The target is the anti-sigma F factor antagonist from Bacillota.

Target sequence: MATEYQVENRTLYVRLDGELDHHLAERVRHKCDVILKSYPIRDIEFDFKNTGFMDSSGVGMILGRYKQLKPLGGTVSVVNVNDVVKRIVHMAGLHKIINER

Starting nanobody, numbered sequentially along the chain: DVQLVESGGGLVQPGGSLRLSCAASGFTFSSYAMGWFRQAPGKEREFIGAISRDPSSVYYAISERGRFTISRDNSKNTLYLQMNSLRPEDTAVYYCAANDDDLISNPDSEDYDYWGQGTLVTVSS

In silico complex, binder last:
Amino acid sequence: MATEYQVENRTLYVRLDGELDHHLAERVRHKCDVILKSYPIRDIEFDFKNTGFMDSSGVGMILGRYKQLKPLGGTVSVVNVNDVVKRIVHMAGLHKIINER
Amino acid sequence: DVQLVESGGGLVQPGGSLRLSCAASGFTFSSYAMGWFRQAPGKEREFIGAISRDPSSVYYAISERGRFTISRDNSKNTLYLQMNSLRPEDTAVYYCAANDDDLISNPDSEDYDYWGQGTLVTVSS
Repeated sequence: MATEYQVENRTLYVRLDGELDHHLAERVRHKCDVILKSYPIRDIEFDFKNTGFMDSSGVGMILGRYKQLKPLGGTVSVVNVNDVVKRIVHMAGLHKIINER
Repeated sequence: DVQLVESGGGLVQPGGSLRLSCAASGFTFSSYAMGWFRQAPGKEREFIGAISRDPSSVYYAISERGRFTISRDNSKNTLYLQMNSLRPEDTAVYYCAANDDDLISNPDSEDYDYWGQGTLVTVSS
């Protein structure tokens, strides 16, 4: 399966596919950067339905998107996280700056 | 000669499904991002979405999330569009197109190098 991107209104939806490691994190960062140049994005939602794990590269990628959107008054959300990813979000302190649903 | 040939169109009832195929020849398929467009009668051409050349990324322009799935098989030089839960407003001629710039979020039809002739999809109530 492929990572899927969709813009609706001012929200970029990203459905991750596979473990969010260095390779996937770099690819997602690049595609997000390109999309944000083309569309007036305020919010990004990462869907973890098909992603059961992430490492520090994934944490950094999410943090980077938060820093990118914060000056615009925007938000970053994660959805469909399993217990492993939820624990990583909390251990990394991301829960203090992003929305979990 | 470059050719893109769409197939799989036809008449389908609302709520039904169709899988469109786009067979490519005459160029290095795996070097191109591939996109789907559609044009309903009396309307402007509409970008549906595109898939990257190494099929790792798909961008969807339309707001009907989950109904359409774009995929490709580089070993068969074929692009696919799976359409589910079809509605009368999906009635259109569907076109595949190739872009040598691996930008999947570009809706501008003028930036696509090669085009198919289209396949008609009719969703009738």

All structures and binding outcomes here were predicted by computation, and none was measured in an experiment.

## Mutant 1: Val58Trp

Val58, in the binder's CDR2, made backbone-to-backbone hydrogen bonds with Thr3 and Tyr5 on a strand of the target. With tryptophan there, the mutant ranked far worse than the start. It could not be placed reliably on the target, perhaps because the bulky indole disturbed the pairing of the two backbones.

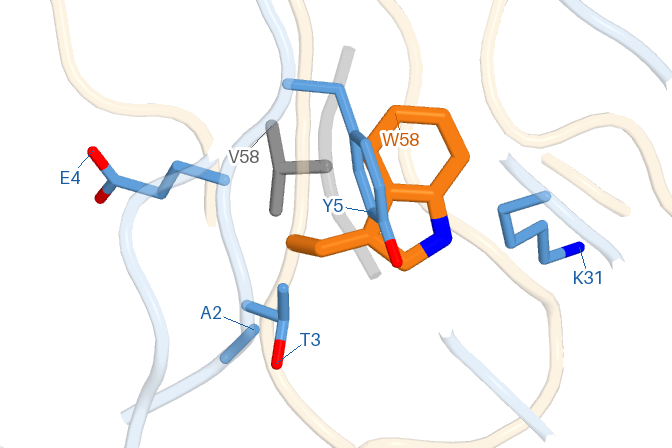
Val58Trp overlaid on the earlier pose near target Thr3, Glu4 and Tyr5, with the old side chain gray, the new one orange and target residues blue. Dashes in these pictures mark polar contacts in a single prediction; the description keeps to bonds found in a majority of the models.

## Mutant 2: Ser57Pro + Asp102Pro

The binder's Ser57 rested against target Tyr5, while Asp102 in CDR3 only grazed target Lys31. Putting proline at both was expected to hurt badly, and no dependable complex emerged. Proline restricts the backbone and lacks an amide hydrogen, so it may have distorted either loop.

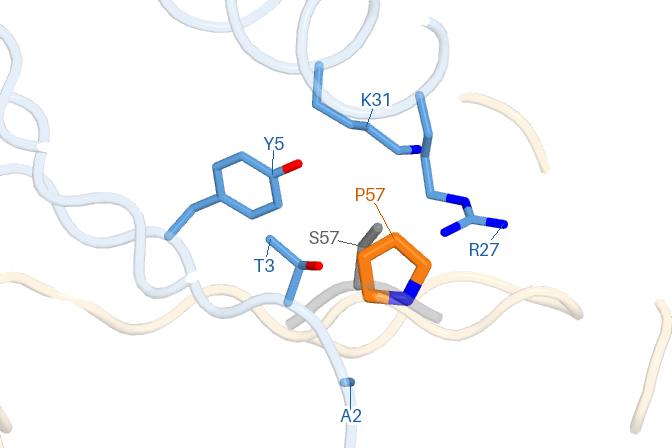
Ser57Pro overlaid on the earlier pose, beside target Tyr5, Arg27 and Lys31.

## Mutant 3: Val58Asn

Asparagine replaced the binder valine whose backbone paired with target Thr3 and Tyr5. This ranked far worse than the start and left the binding mode uncertain. Bulk alone could not explain both substitutions at 58. Valine's branched side chain favors an extended strand, which asparagine and tryptophan may both have supported less well.

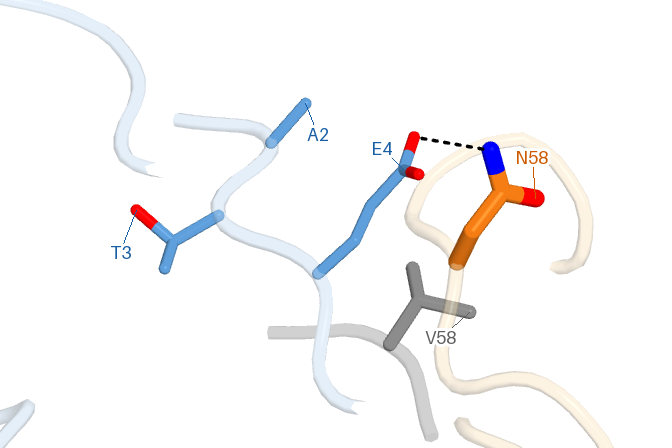
Val58Asn with target Ala2, Thr3 and Glu4.

## Mutant 4: Leu103Ile + Ser105Phe

In the binder's CDR3, Leu103 brushed target Val34, and Ser105 had a backbone hydrogen bond with target Tyr39. The pair ranked far worse, so the start remained the best design so far. No trustworthy placement was found. Phenylalanine may have crowded the target surface, although neither substitution was tested alone.

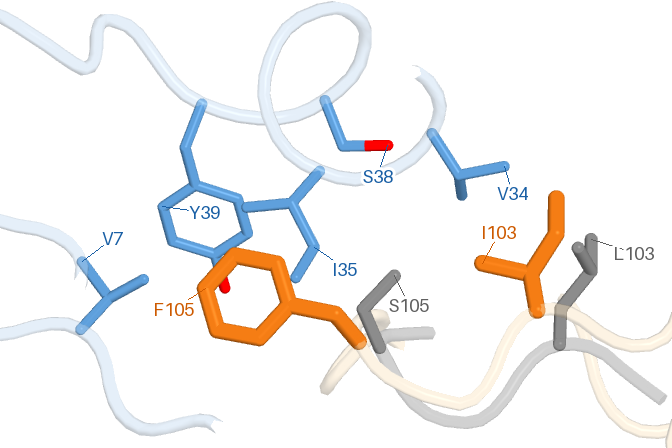
Leu103Ile + Ser105Phe near target Val34, Ile35 and Tyr39.

## Mutant 5: Ser56Tyr + Tyr59Leu

Binder Ser56 paired its backbone with target Thr3 and both touched and hydrogen-bonded to target Arg27. Binder Tyr59 lay against the target's Tyr5, Val7, Ile35 and Tyr39, with a hydrogen bond to the last. Together the substitutions were expected to help, and both were carried forward.

Tyr56 kept the backbone bond, while binder Pro55 took up contact with target Arg27. Leu59 retained only target Tyr5, but binder Tyr60 gained backbone hydrogen bonds with target Gln6 and Val7 as binder Arg65 left Gln6. Longer strand pairing may have outweighed the lost contacts, though the credit could not be divided.

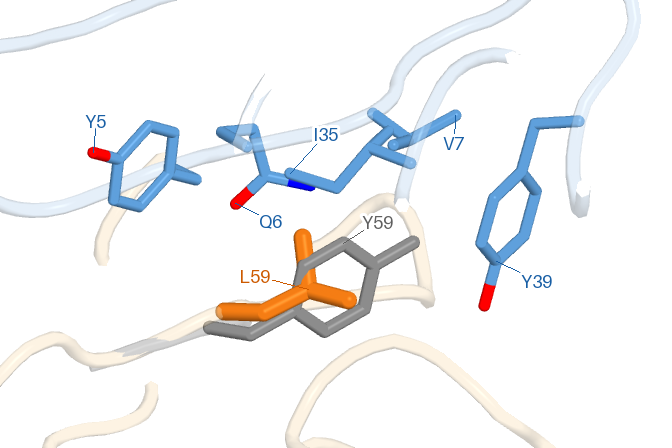
Tyr59Leu among target Tyr5, Val7, Ile35 and Tyr39.

## Mutant 6: Leu59Phe

Binder Leu59, which reached only target Tyr5, became phenylalanine. The mutant ranked better and became the best design so far. The ring spanned target Tyr5, Val7, Ile35 and Tyr39, although binder Tyr60 lost its newly gained bonds and binder Ser105 left target Val34. Filling this hydrophobic patch between strand and helix probably mattered more than those losses.

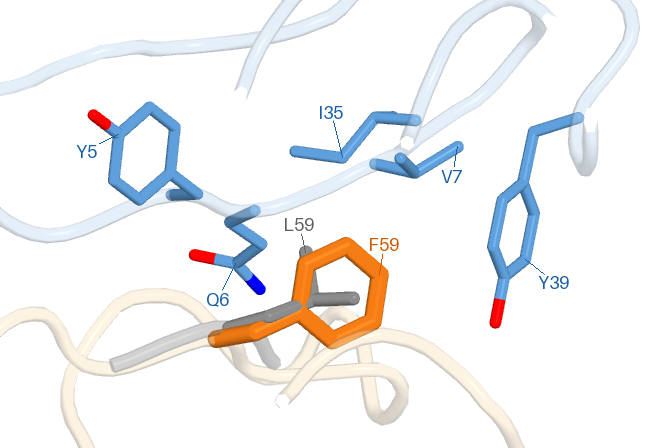
Leu59Phe facing target Tyr5, Val7, Ile35 and Tyr39.

## Mutant 7: Phe59Met

Methionine took the place of the binder ring covering target Tyr5, Val7, Ile35 and Tyr39. The change was expected to hurt greatly. Met59 missed Ile35, which binder Ser105 now touched, and binder Tyr60 no longer lay against target Gln6. A flexible chain presumably filled the patch less well than a flat, rigid ring.

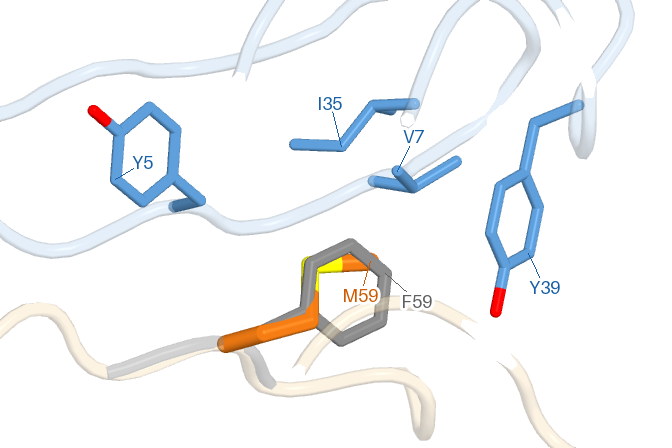
Phe59Met beside target Tyr5, Val7, Ile35 and Tyr39.

## Mutant 8: Pro55Thr + Phe59Met

Binder Pro55 leaned on target Arg27, and Phe59 occupied the hydrophobic patch. Replacing both ranked worse than the best design so far.

Thr55 only skimmed target Ala2, and Met59 held just target Tyr5 and Ile35. Binder Tyr56, Ile104 and Ser105 picked up target Arg27, Tyr5 and Ile35, respectively. These contacts may have cushioned the loss of the ring, since the drop was smaller than with Phe59Met alone.

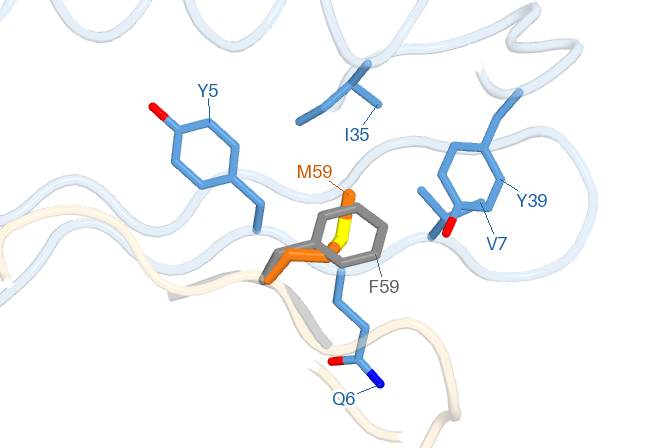
Phe59Met with target Tyr5, Gln6, Val7, Ile35 and Tyr39.

## Mutant 9: Ser105Gly

This substitution removed the side chain of binder Ser105, which had a backbone hydrogen bond with target Tyr39. It was expected to hurt. Gly105 lost the bond and made only glancing contacts nearby, and binder Tyr60 came away from target Glu4. New contacts, including binder Pro107 with target Tyr39, did not compensate, possibly because glycine loosened CDR3.

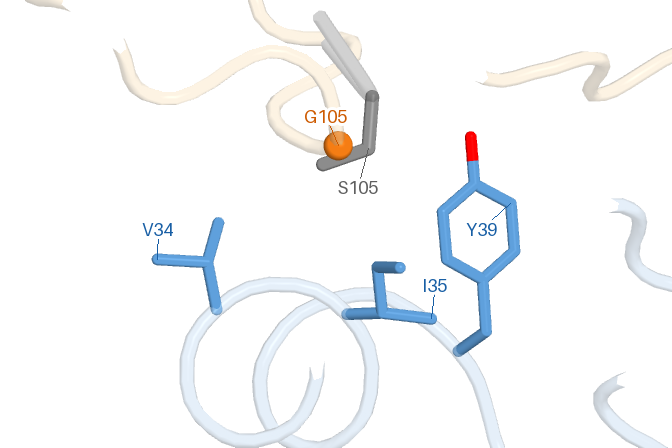
Ser105Gly near target Val34, Ile35 and Tyr39.

## Mutant 10: Ser57Glu + Ser105Leu

Of these two binder serines, Ser57 sat against target Tyr5 and Ser105 bonded to target Tyr39. The mutant ranked far worse.

Its contacts nevertheless looked attractive. Glu57 formed salt bridges with target Arg27 and Lys31 and a hydrogen bond with target Tyr5, while Leu105 traded its bond for packing against target Lys31, Val34 and Ile35. Binder Ser63 lost target Glu8. The contacts did not readily explain so large a drop, a reminder that extra interactions need not make a better design.

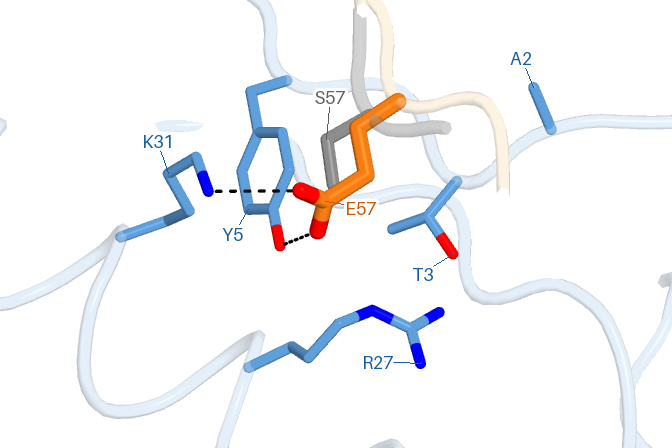
Ser57Glu among target Tyr5, Arg27 and Lys31.

## Mutant 11: Val58Tyr + Ser105Phe

Aromatic rings replaced binder Val58, paired with target Thr3 and Tyr5, and binder Ser105, bonded to target Tyr39. The combination was expected to hurt severely and gave no reliable complex. This echoed earlier changes at both positions, so either disturbed strand pairing or a reshaped CDR3 could have been responsible.

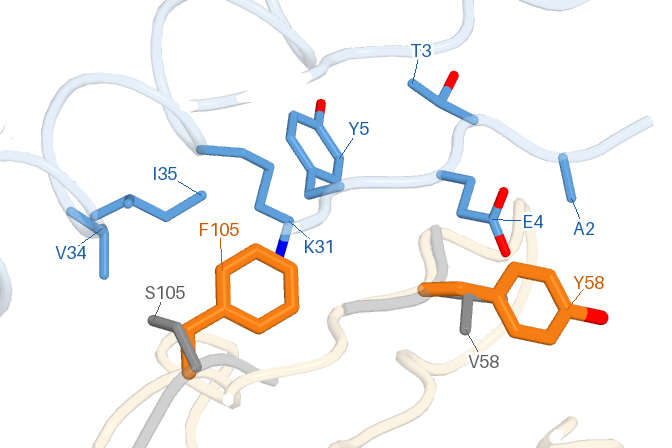
Val58Tyr + Ser105Phe with target Thr3, Tyr5, Lys31, Val34 and Ile35.

## Mutant 12: Tyr56Gly + Phe59Tyr

Binder Tyr56 met target Thr3 through its backbone, and Phe59 covered the hydrophobic patch. Against the best design so far, the double mutant ranked far worse, and its position on the target was unresolved. Tyrosine at 59 had fitted in the starting complex, so added flexibility from glycine was the likelier cause, though an unproven one.

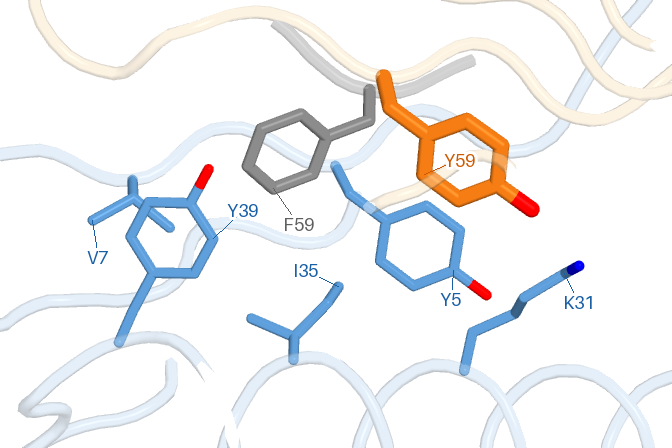
Phe59Tyr overlaid on the earlier pose, near target Tyr5, Val7, Ile35 and Tyr39.

## Mutant 13: Tyr56Asn

The only steady contact of binder Tyr56 was its backbone hydrogen bond with target Thr3. Asparagine ranked worse. The bond disappeared, leaving faint contact with target Ala2 and Thr3. The side chain thus seemed to help position the backbone, even where the backbone made the contact.

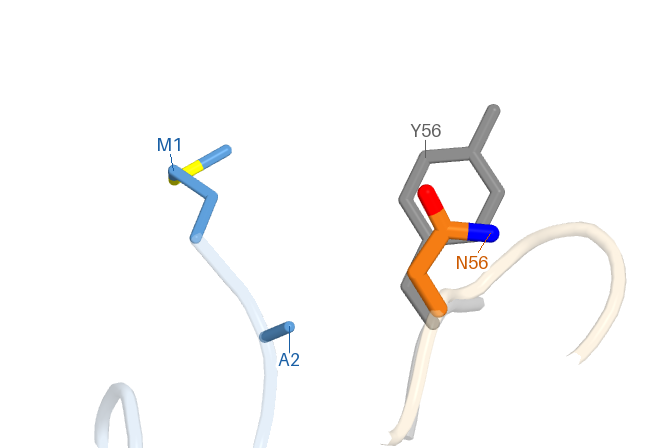
Tyr56Asn beside target Met1 and Ala2.

## Mutant 14: Phe59Tyr + Asp111Asn

Binder Phe59 lay in the hydrophobic patch, whereas Asp111 in CDR3 had no lasting contact with the target. These substitutions were expected to hurt.

Tyr59 kept the ring's contacts and added a hydrogen bond with target Tyr39, while binder Ser63 lost target Glu8. The bond may not have repaid the cost of stripping water from the hydroxyl, but an indirect effect of Asn111 was also possible.

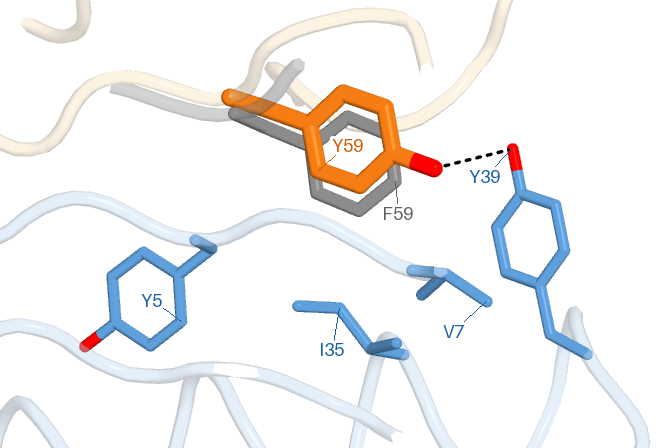
Phe59Tyr facing target Tyr5, Val7, Ile35 and Tyr39.

## Mutant 15: Ser57Gly + Leu103Asp

Binder Ser57 pressed against target Tyr5, and binder Leu103 just reached target Val34. The mutant ranked worse. Gly57 barely met the target strand, and Asp103 stayed at the edge of Val34. Binder Tyr56 replaced Pro55 against target Arg27, and binder Tyr60 regained its bond with target Val7. Lost packing at 57 or a charge beside a nonpolar residue could have explained the decline.

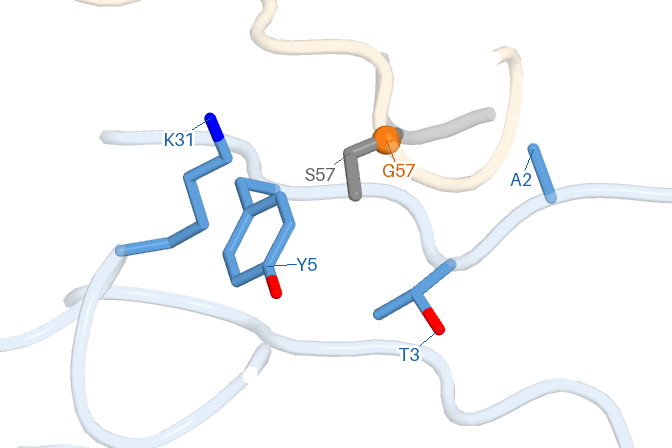
Ser57Gly near target Ala2, Thr3, Tyr5 and Lys31.

## Mutant 16: Ser57Ile + Phe59Tyr

Binder Ser57 and Phe59 both touched target Tyr5, with the ring extending across the rest of the patch. Changing them together was expected to hurt considerably, and no convincing binding mode remained. Since the other tyrosine mutant that kept Tyr56 had fared less badly, crowding by isoleucine at 57 was a plausible contributor.

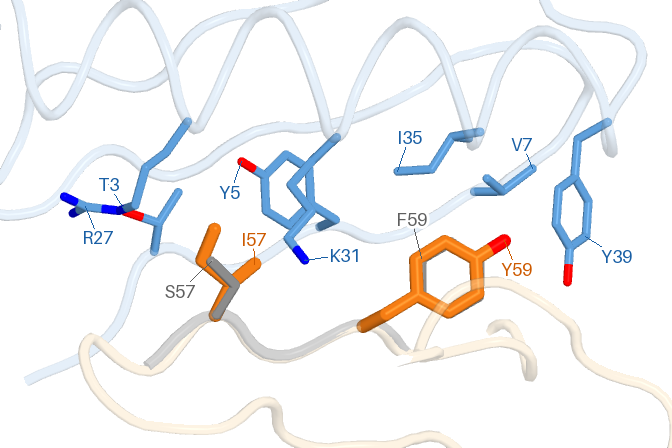
Ser57Ile + Phe59Tyr overlaid on the earlier pose, with target Tyr5, Arg27, Lys31, Ile35 and Tyr39.

## Mutant 17: Leu103Val + Glu110Arg

In the binder's CDR3, Leu103 lightly touched target Val34, and Glu110 had no persistent partner on the target. This mutant ranked better, and both substitutions were kept. Val103 still only grazed Val34, and Arg110 made no steady contact, so the contacts did not explain the gain. A change in loop shape or overall charge might have contributed.

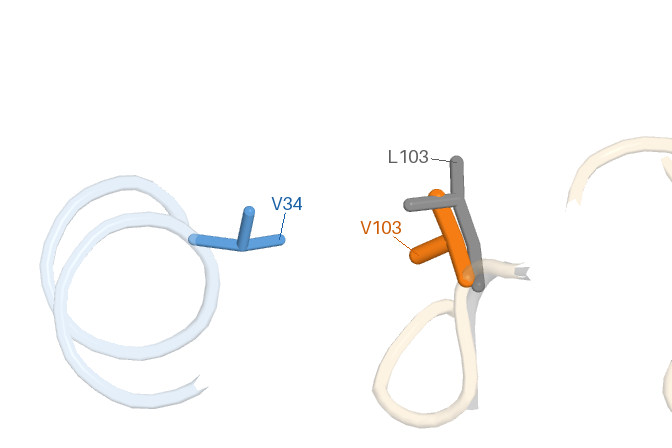
Leu103Val beside target Val34.

## Mutant 18: Tyr56Arg + Phe59Arg

Arginine replaced both binder Tyr56, paired with target Thr3, and binder Phe59 in the hydrophobic patch. The result ranked far worse than the best design so far and could not be placed with confidence. Burying a charge near target Val7 and Ile35 was probably costly, though Arg56 may have shared the blame.

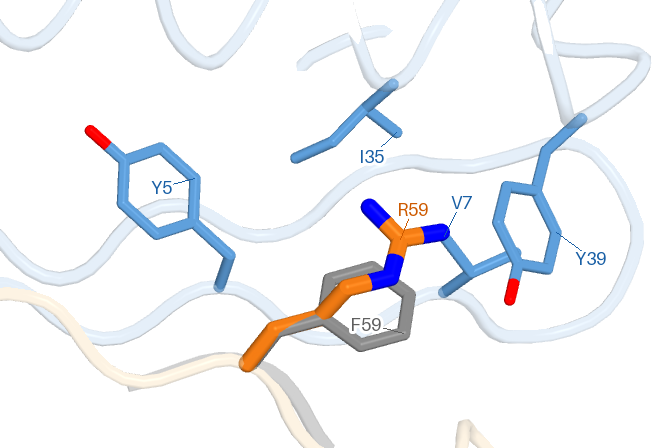
Phe59Arg overlaid on the earlier pose, among target Tyr5, Val7, Ile35 and Tyr39.

## What the target favored

The best design overall was mutant 17, which carried Ser56Tyr + Tyr59Phe + Leu103Val + Glu110Arg. It ranked far better than the start, and its interface was predicted with confidence.

Final sequence: DVQLVESGGGLVQPGGSLRLSCAASGFTFSSYAMGWFRQAPGKEREFIGAISRDPYSVFYAISERGRFTISRDNSKNTLYLQMNSLRPEDTAVYYCAANDDDVISNPDSRDYDYWGQGTLVTVSS

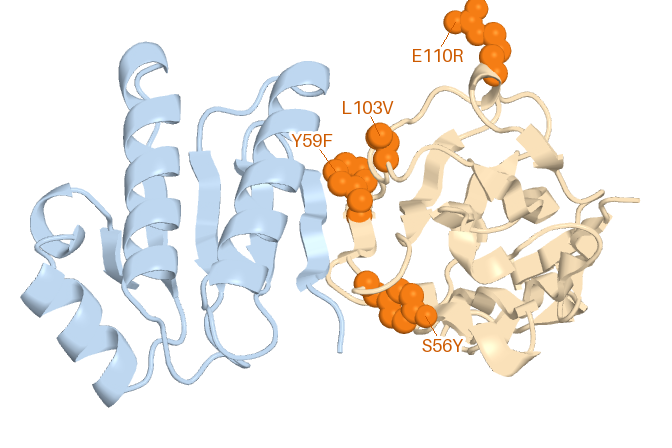
The whole final complex, with the target pale blue, the binder pale orange and the side chains that differ from the start as orange spheres.

The predictions favored a binder that paired with the target's strand, through backbone hydrogen bonds from binder positions 56, 58, 60 and 62 to target Thr3, Tyr5 and Gln6. Along this stretch they preferred tyrosine at 56, a small serine at 57 and valine at 58, with Pro55 against target Arg27. The clearest side-chain preference was phenylalanine at 59, whose ring covered target Tyr5, Val7, Ile35 and Tyr39 and outranked leucine and methionine in direct comparisons.

In CDR3, the favored design kept Ser105 bonded to target Tyr39, Asp102 in a salt bridge with target Lys31, and Ile104 against target Tyr5 and Lys31. Binder Val103 and Arg110 were supported only as a pair.

The predictions argued against replacing binder Val58, or placing asparagine at 56, methionine at 59 or glycine at 105. Less directly, the double mutants disfavored glycine or proline in the pairing segment, larger side chains at 57 or 105, and a charge at 59.